A binder at this site on the S1 motif domain-containing protein had to satisfy the backbone hydrogen bonds of an exposed strand edge while covering a neighboring surface that mixed aromatic and charged side chains.

Target sequence: MNGWRIIPNPPFADGLFSEQQTAAWELLKLHLPAGNVLTGKVYIQAEFGVFYDAGLGFPVLINVTEFGNPEGGMLFPDDYPALGSTISGKVWGFDETNRQIRVGRLPDFRVTYRLYTAEEGGRKTPAY

Starting minibinder sequence: PEVYIADITLTDRDGNEIEVRAILTPDEEVDEDGRRTIHVQSLDGRHPLSLRLPERSLQQMLQLSLDVFIRQLVRSQ

A model of the two together, with the target as the first chain:
Amino acid sequence: MNGWRIIPNPPFADGLFSEQQTAAWELLKLHLPAGNVLTGKVYIQAEFGVFYDAGLGFPVLINVTEFGNPEGGMLFPDDYPALGSTISGKVWGFDETNRQIRVGRLPDFRVTYRLYTAEEGGRKTPAY
Amino acid sequence: PEVYIADITLTDRDGNEIEVRAILTPDEEVDEDGRRTIHVQSLDGRHPLSLRLPERSLQQMLQLSLDVFIRQLVRSQ
């Protein structure tokens, strides 16, 4: 994770994939419709976006294209939402591979997806 | 192997589900400008997207490419 900026003692350090967390993830998807606004504090900055903690037990990711200048020129990390700052976004989908809630300005469709390698499925592990 | 798969389910406002399998294929080499192209298409061979991205971690490039593809897919519905 070279180049990433992370608060001390970030949330979710114990992982996201216990049996209890698996049940919680499935319930979360059932009860969190697309279009709901999630608000929380940024705990990771990465070039592709920021992760924030909305108190739901799973990371929330907002992609740089959702908060960036449409003409480009977002300088990582100084132009990104600051670590510890509060940010909001509307739910558009769920990353099943990493158990991350996706927020942004997409239409009110519910999207779930898995991204994995053809050779061994799911070996790539994105940030929390 | 340099082939990545995204299994995507879209649920519309009426509750109808559409399943799409997309193939993400990064070029093996960067171009002369230091950019790598990620090709993304649905399993049925449709040509939806090629993104030329500044070289960064492969995970970051795949995530950006998938986000763009999903936005296109949703808008095409």
């Amino acid at each position: 994770m070279n180049g990433w900026r992370i608060i001390p003692n970030p949330p979710f350090a114990d992982g996201l994939f216990s049996e209890q967390q698996t049940a919680a993830w499935e319930l979360l998807k059932l009860h969190l419709p697309a279009g709901n606004v999630l608000t929380g504090k940024v705990y990771i900055q990465a070039e592709f976006g920021v992760f924030y903690d909305a108190g739901l037990g799973f990371p929330v990711l907002i992609n740089v294209t959702e908060f960036g200048n449409p003409e480009g020129g977002m300088l990582f990390p100084d132009d990104y939402p600051a670590l510890g700052s509060t940010i909001s976004g509307k739910v558009w989908g769920f990353d099943e591979t990493n158990r991350q809630i996706r927020v942004g300005r997409l239409p009110d469709f519910r999207v779930t997806y898995r991204l994995y390698t053809a050779e061994e499925g799911g070996r790539k592990t994105p940030a929390y | 192997p340099e082939v990545y798969i995204a299994d995507i389910t879209l649920t519309d406002r009426d509750g109808n589900e559409i399943e799409v399998r997309a193939i993400l294929t990064p070029d093996e080499e960067v171009d002369e400008d230091g950019r790598r192209t990620i090709h993304v298409q649905s399993l049925d061979g449709r040509h939806p997207l090629s993104l030329r991205l500044p070289e960064r971690s492969l995970q970051q490039m795949l995530q950006l490419s998938l986000d763009v593809f999903i936005r296109q897919l949703v808008r095409s519905q």

The binder's first strand paired with target residues R110 to A118, and its helix lay across target F48, W92 and Y113. Each trial modified the baseline, the best design up to that point. All structures and changes in binding came from a computational model, and none was measured.

## Trial 1: I5 and L10

With I5→M and L10→I, predicted affinity was maintained. In the first strand, M5 kept the backbone hydrogen bond to target Y116 and the contacts with Y116 and A118. I10 still touched target V111 and also reached F109. The added contact brought no evident benefit, and the baseline stood.

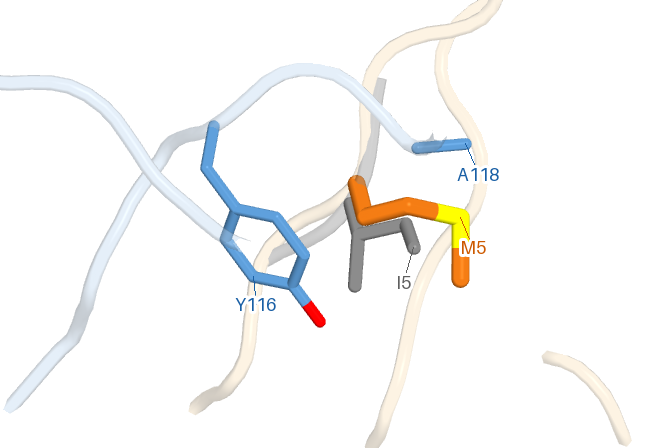
I5→M beside target Y116 and A118, with the old side chain gray, the new one orange and target residues blue. The close-ups each come from a single predicted structure, whose polar contacts are dashed; the description keeps to bonds found in a majority of the models.

## Trial 2: R56 and R71

The pair R56→H and R71→F greatly worsened modelled binding and was discarded. Loop residue R56 had formed a salt bridge with target E47, while helix residue R71 had bridged to target E66 and hydrogen-bonded to T65. The variant could not be placed reliably. Losing positive charge opposite these glutamates was a possible cause, although neither replacement was isolated.

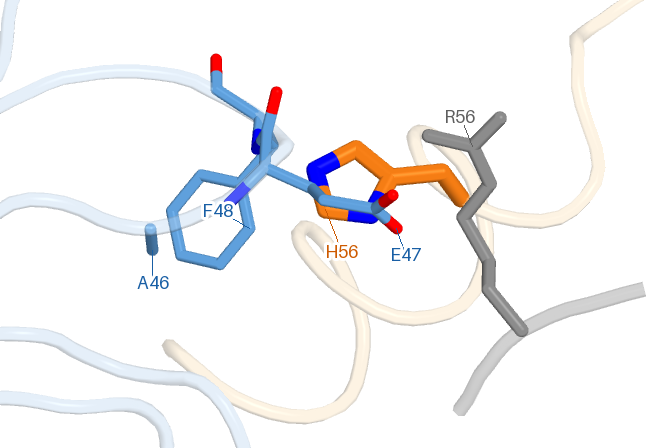
R56→H, overlaid on the baseline pose, near target A46, E47 and F48.

## Trial 3: R71

Checked in silico, R71→K looked neutral and was not adopted. Lysine preserved the salt bridge to target E66 but lost the hydrogen bond to T65, suggesting that this bond was dispensable while the charge pair remained.

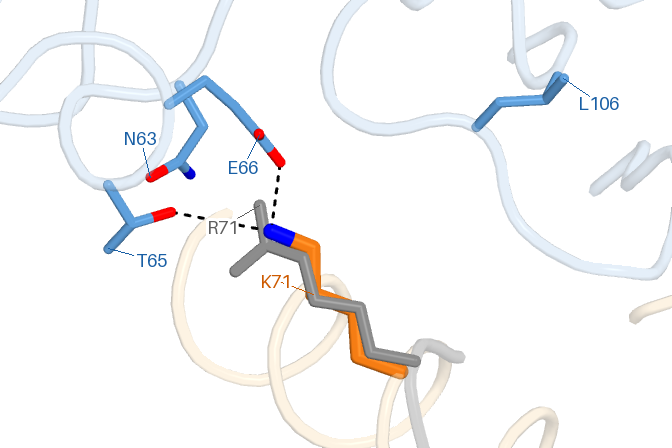
R71→K with target N63, T65, E66 and L106.

## Trial 4: I8 and L62

After I8→W and L62→V, predicted affinity fell, so the baseline stayed. Strand residue I8 had rested against target Y113, and helix residue L62 had only grazed target L115. No dependable binding geometry emerged. Tryptophan may have been too bulky beside the paired strands, but the valine could also have contributed.

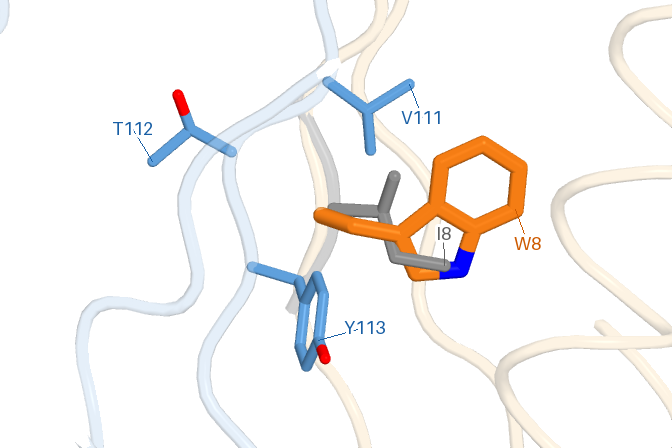
I8→W opposite target V111, T112 and Y113.

## Trial 5: I5 and R56

Combining I5→Y with R56→S left modelled binding about the same, and neither was kept. Y5 retained the backbone bond to target Y116 but gave up the packing against Y116 and A118. S56 lost the salt bridge to target E47. Backbone pairing needs no particular side chain, which may explain the tolerance at position 5.

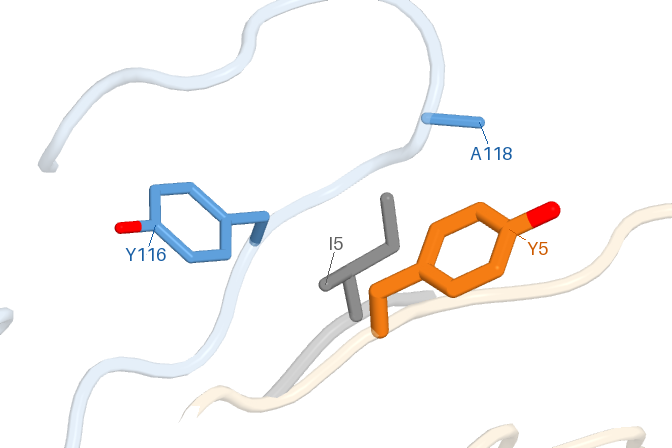
I5→Y beside target Y116 and A118.

## Trial 6: R21

In the calculation, R21→K looked like an even exchange. Lysine, also a long, positively charged donor, reproduced the hydrogen bond from the binder's second strand to target Y116. The baseline kept arginine.

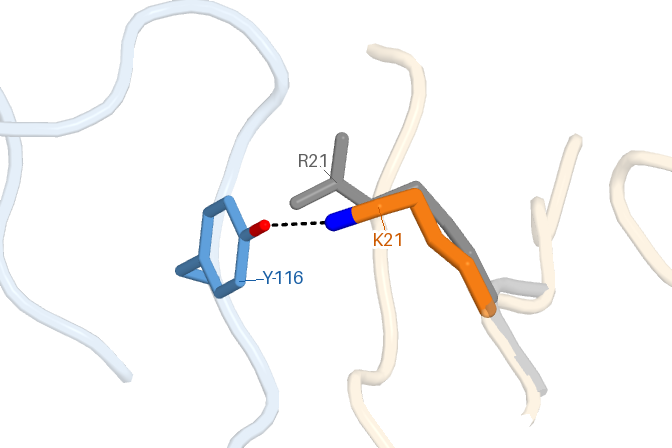
R21→K next to target Y116.

## Trial 7: D7 and L64

With D7→E and L64→I, predicted affinity held level, and the baseline was unchanged. E7 preserved the backbone bond to target R114 and the hydrogen bond and packing with Y116. On the helix, I64 lost contact with target F48 and merely brushed N63. Elsewhere, binder Q60 gained contact with target E47, while binder R21 lost its bond to target Y116.

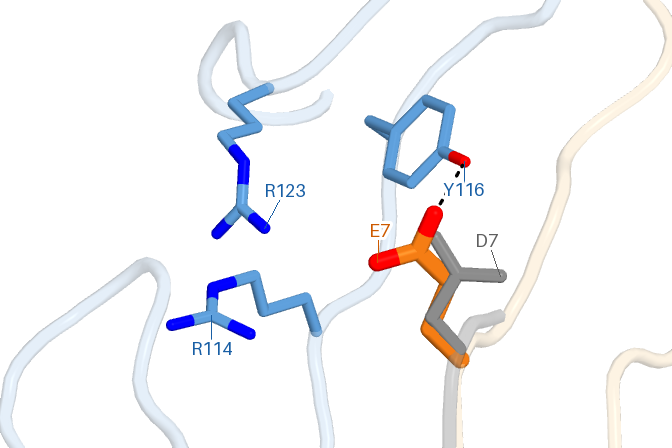
D7→E among target R114, Y116 and R123.

## Trial 8: Q60

The replacement Q60→V had little effect on computed binding and was not retained. Glutamine at this helix position had lain against target F48, and valine touched both F48 and E47. A nonpolar side chain fitted here but could offer the carboxylate no hydrogen bond.

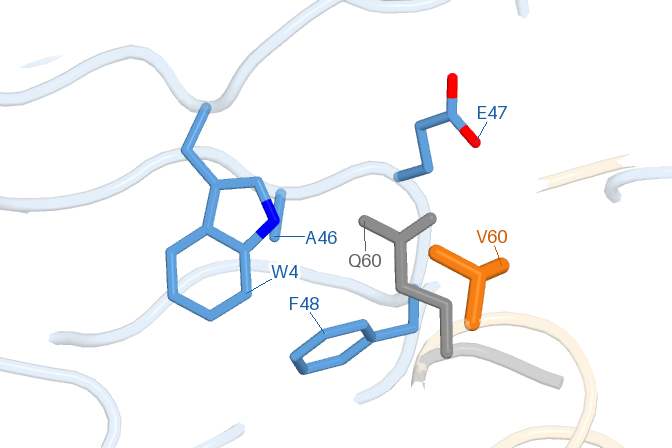
Q60→V near target W4, A46, E47 and F48.

## Trial 9: R56

Modelled alone, R56→S looked equivalent to the baseline, which was retained. Serine scarcely reached target E47, so the loop's salt bridge appeared expendable. This pointed toward R71→F as the likelier problem in trial 2, without excluding a penalty specific to histidine.

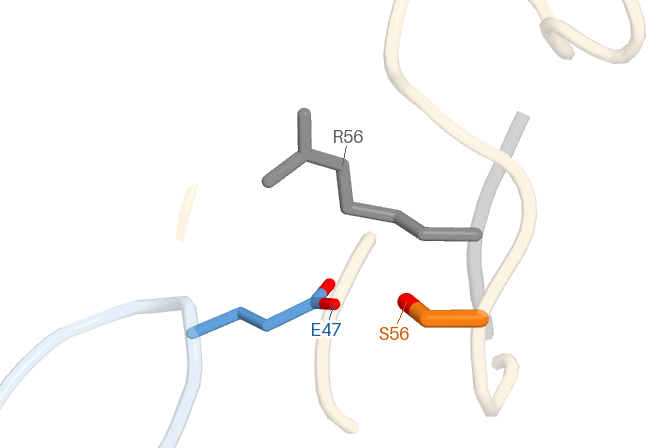
R56→S beside target E47.

## Trial 10: L64

After L64→M, expected affinity was essentially unchanged, and leucine stayed. Methionine lost the contact with target F48 and found no stable partner, implying that position 64 contributed little in this version of the helix.

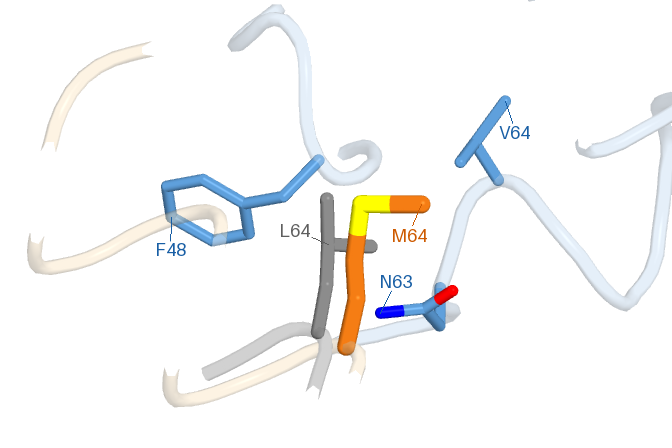
L64→M with target F48, N63 and V64.

## Trial 11: Q63 and D67

Together, Q63→E and D67→P improved predicted binding and formed the new baseline. In the helix, Q63 had hydrogen-bonded to target Y113, while D67 had bonded to target N63 and formed a salt bridge with R102. E63 took over that bridge, met target F48 and made a backbone hydrogen bond with N63, despite lying near the like-charged target D95. P67 settled against target W92. Binder Q60 also gained a hydrogen bond to target E47, and binder L62 closed onto target L115.

Moving the acid plausibly preserved the charge pair while freeing position 67 for nonpolar contact. Proline usually strains a helix, however, and the gain could be assigned only to the pair.

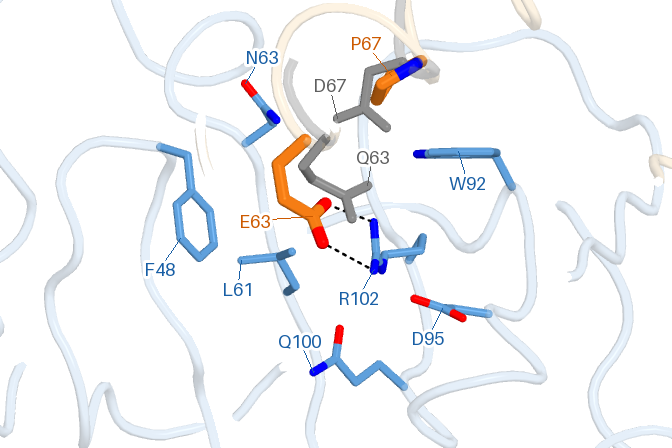
Q63→E and D67→P amid target F48, N63, W92, D95 and R102.

## Trial 12: Y4 and D7

Checked computationally, Y4→L with D7→A looked like a severe downgrade and was dropped. In the first strand, Y4 had leaned on target T117, and D7 had touched and hydrogen-bonded to target Y116 alongside its backbone pairing with R114. The variant's placement was uncertain. Either original side chain may have helped seat the strand.

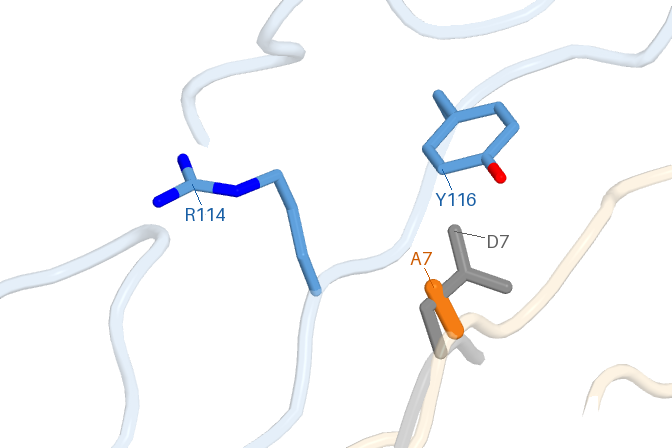
D7→A near target R114 and Y116.

## Trial 13: L62 and R71

With L62→Q and R71→G, predicted affinity dropped sharply, and the baseline stood. L62 had covered target L115, while R71 had paired with target E66 and touched L106. The model settled on no reliable complex. Lost nonpolar contact, lost charge and the tendency of glycine to loosen helices were all plausible causes.

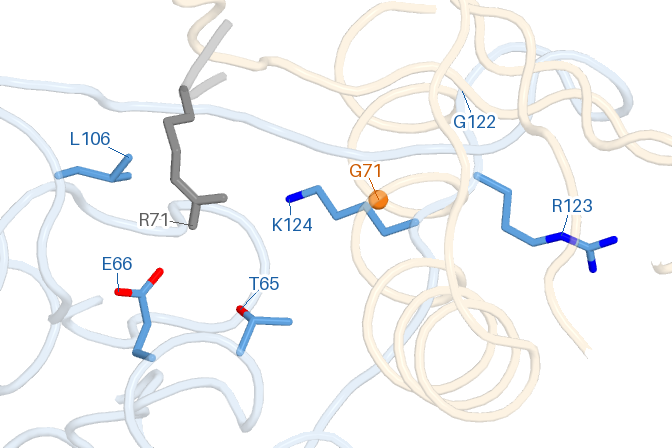
R71→G, overlaid on the baseline pose, near target T65, E66 and L106.

## Trial 14: T11 and R56

Pairing T11→I with R56→M made computed binding much worse, and neither was carried forward. In the strand, I11 kept the backbone bond to target R110 and added packing against it. M56 lost the salt bridge and packing with target E47. Because serine had been tolerated at position 56 on the earlier baseline, these contacts did not explain so large a loss.

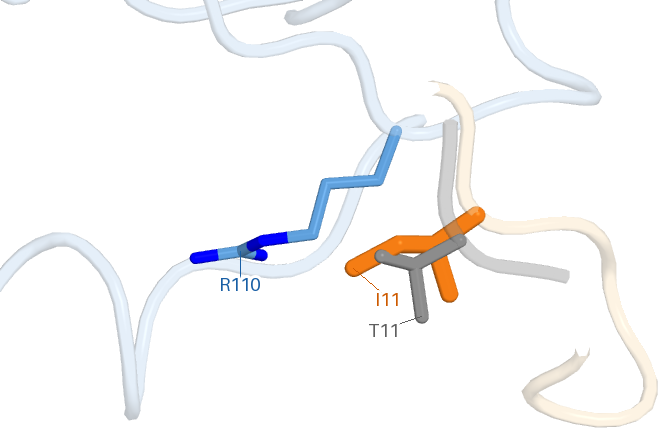
T11→I beside target R110.

## Trial 15: L10

In silico, L10→F looked like a downgrade and was set aside. Phenylalanine touched target F109 and V111, as leucine did in this baseline, while binder E2 lost contact with target T117. Since isoleucine had been tolerated, the larger ring may have disturbed how the strand sat.

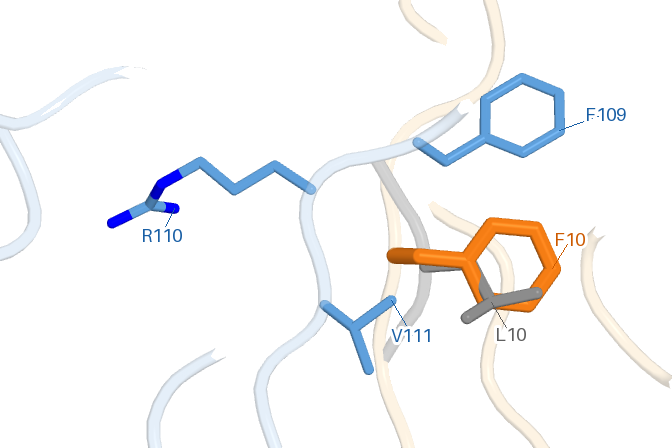
L10→F opposite target F109, R110 and V111.

## Trial 16: L62

After L62→K, predicted affinity fell steeply, so leucine remained. The variant could not be positioned with confidence. Placing a charge where leucine had met the nonpolar target L115 probably disrupted the interface or the helix's own packing. The losses in the variants carrying valine and glutamine here were also compatible with a preference for leucine.

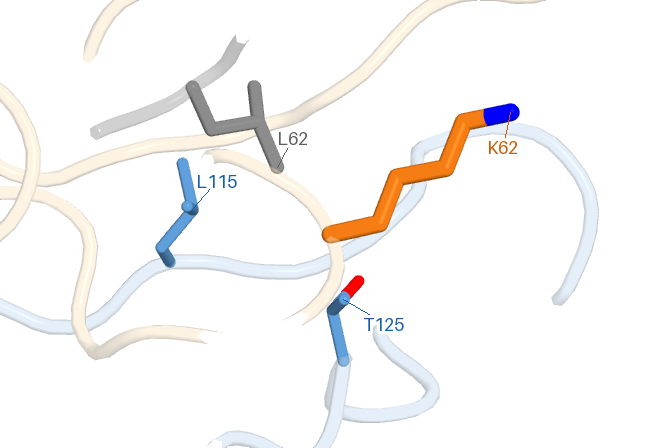
L62→K, overlaid on the baseline pose, near target L115 and T125.

## Trial 17: E63 and P67

The combination of E63→F and P67→A severely weakened modelled binding and was rejected. No trustworthy arrangement was found. Phenylalanine could not replace the salt bridge from E63 to target R102, and alanine offered target W92 less surface than proline. The absence of an acid at either position was a reasonable but unproven explanation.

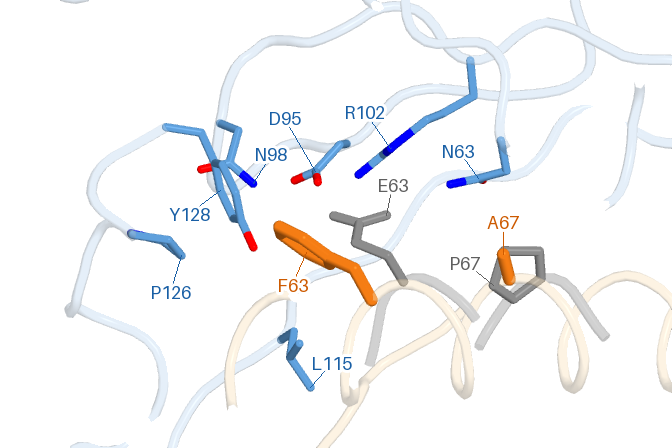
E63→F and P67→A with target N63, D95, R102 and Y128.

## Trial 18: E2 and L64

Evaluated in the model, E2→R with L64→I looked like an upgrade and became the baseline. Loop residue E2 had touched target T117 and sat near the like-charged E119, whereas R2 only skimmed both. I64 kept the contact with target F48, and binder E63 gained a hydrogen bond to target Y128. Relief of repulsion may have helped. L64→I had been part of a neutral pair in trial 7, but it might have suited the altered helix better.

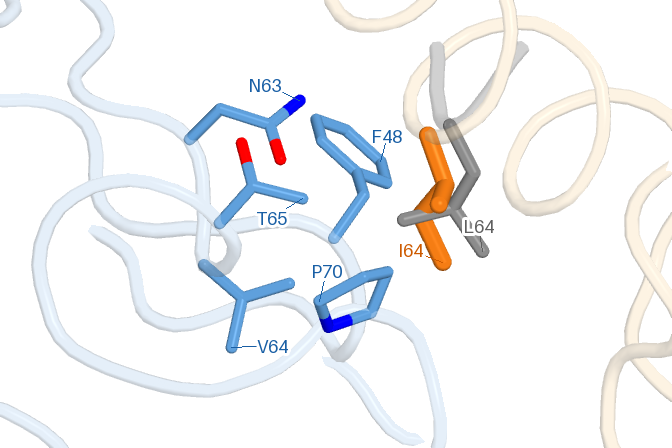
L64→I among target F48, N63, V64, T65 and P70.

## Trial 19: Q60

With Q60→S, predicted affinity improved, and the replacement was kept. Serine preserved the hydrogen bond to target E47 and the contact with F48 while shedding the packing against E47. Binder R35 now hydrogen-bonded to the backbone of target E71, and binder L53 and P54 met target P70 and E71, respectively. The short polar side chain may have let these other strands approach. Valine, neutral on the starting design, lacked serine's hydroxyl.

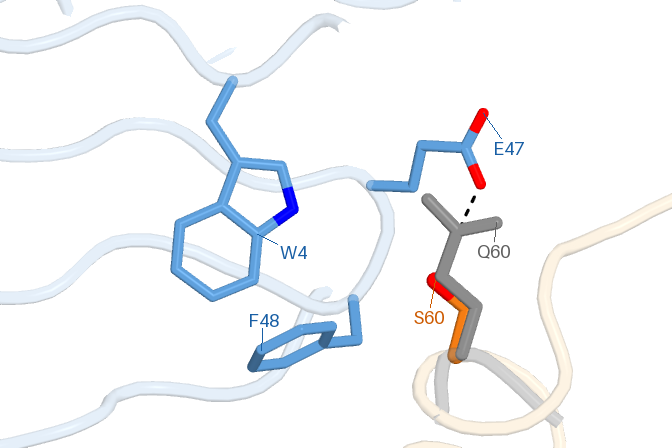
Q60→S near target W4, E47 and F48.

## The resulting design and the target's preferences

The design from trial 19 was the best overall and was predicted to bind far better than the start. It carried E2→R, Q60→S, Q63→E, L64→I and D67→P, and its interface was modelled with confidence.

Final sequence: PRVYIADITLTDRDGNEIEVRAILTPDEEVDEDGRRTIHVQSLDGRHPLSLRLPERSLQSMLEISLPVFIRQLVRSQ

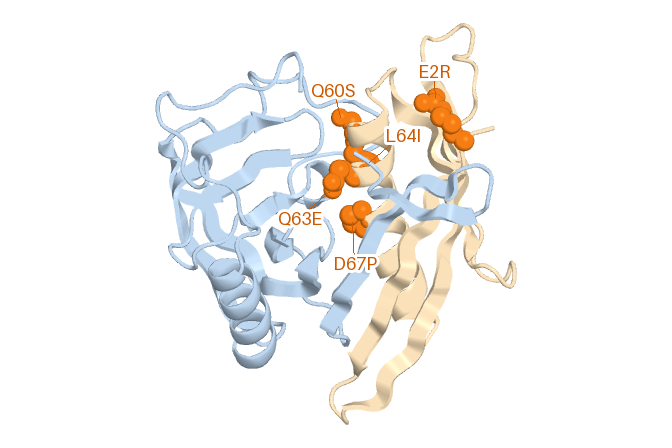
The whole final complex, with the target pale blue, the binder pale orange and side chains that differ from the start as orange spheres.

The predictions favored a binder strand paired with the target's edge through the backbone at positions 3, 5, 7, 9 and 11. Aliphatic side chains suited binder position 8, against target Y113, and position 10, against target F109 and V111. Along the helix, they favored small, polar S60 beside target E47 and F48, acidic E63 opposite target R102, and a positive residue at 71 opposite target E66. Nonpolar binder residues L62, I64, L66, P67, I70 and V74 covered a surface that included target F48, W92, F109, Y113 and L115.

The clearest things to avoid, by prediction, were lysine at binder position 62 and phenylalanine at 10. Paired replacements argued less directly against bulk at 8, an acid at 2, an uncharged residue at 71 and having no acid to meet target R102. The combinations Y4→L with D7→A and T11→I with R56→M were also strongly disfavored.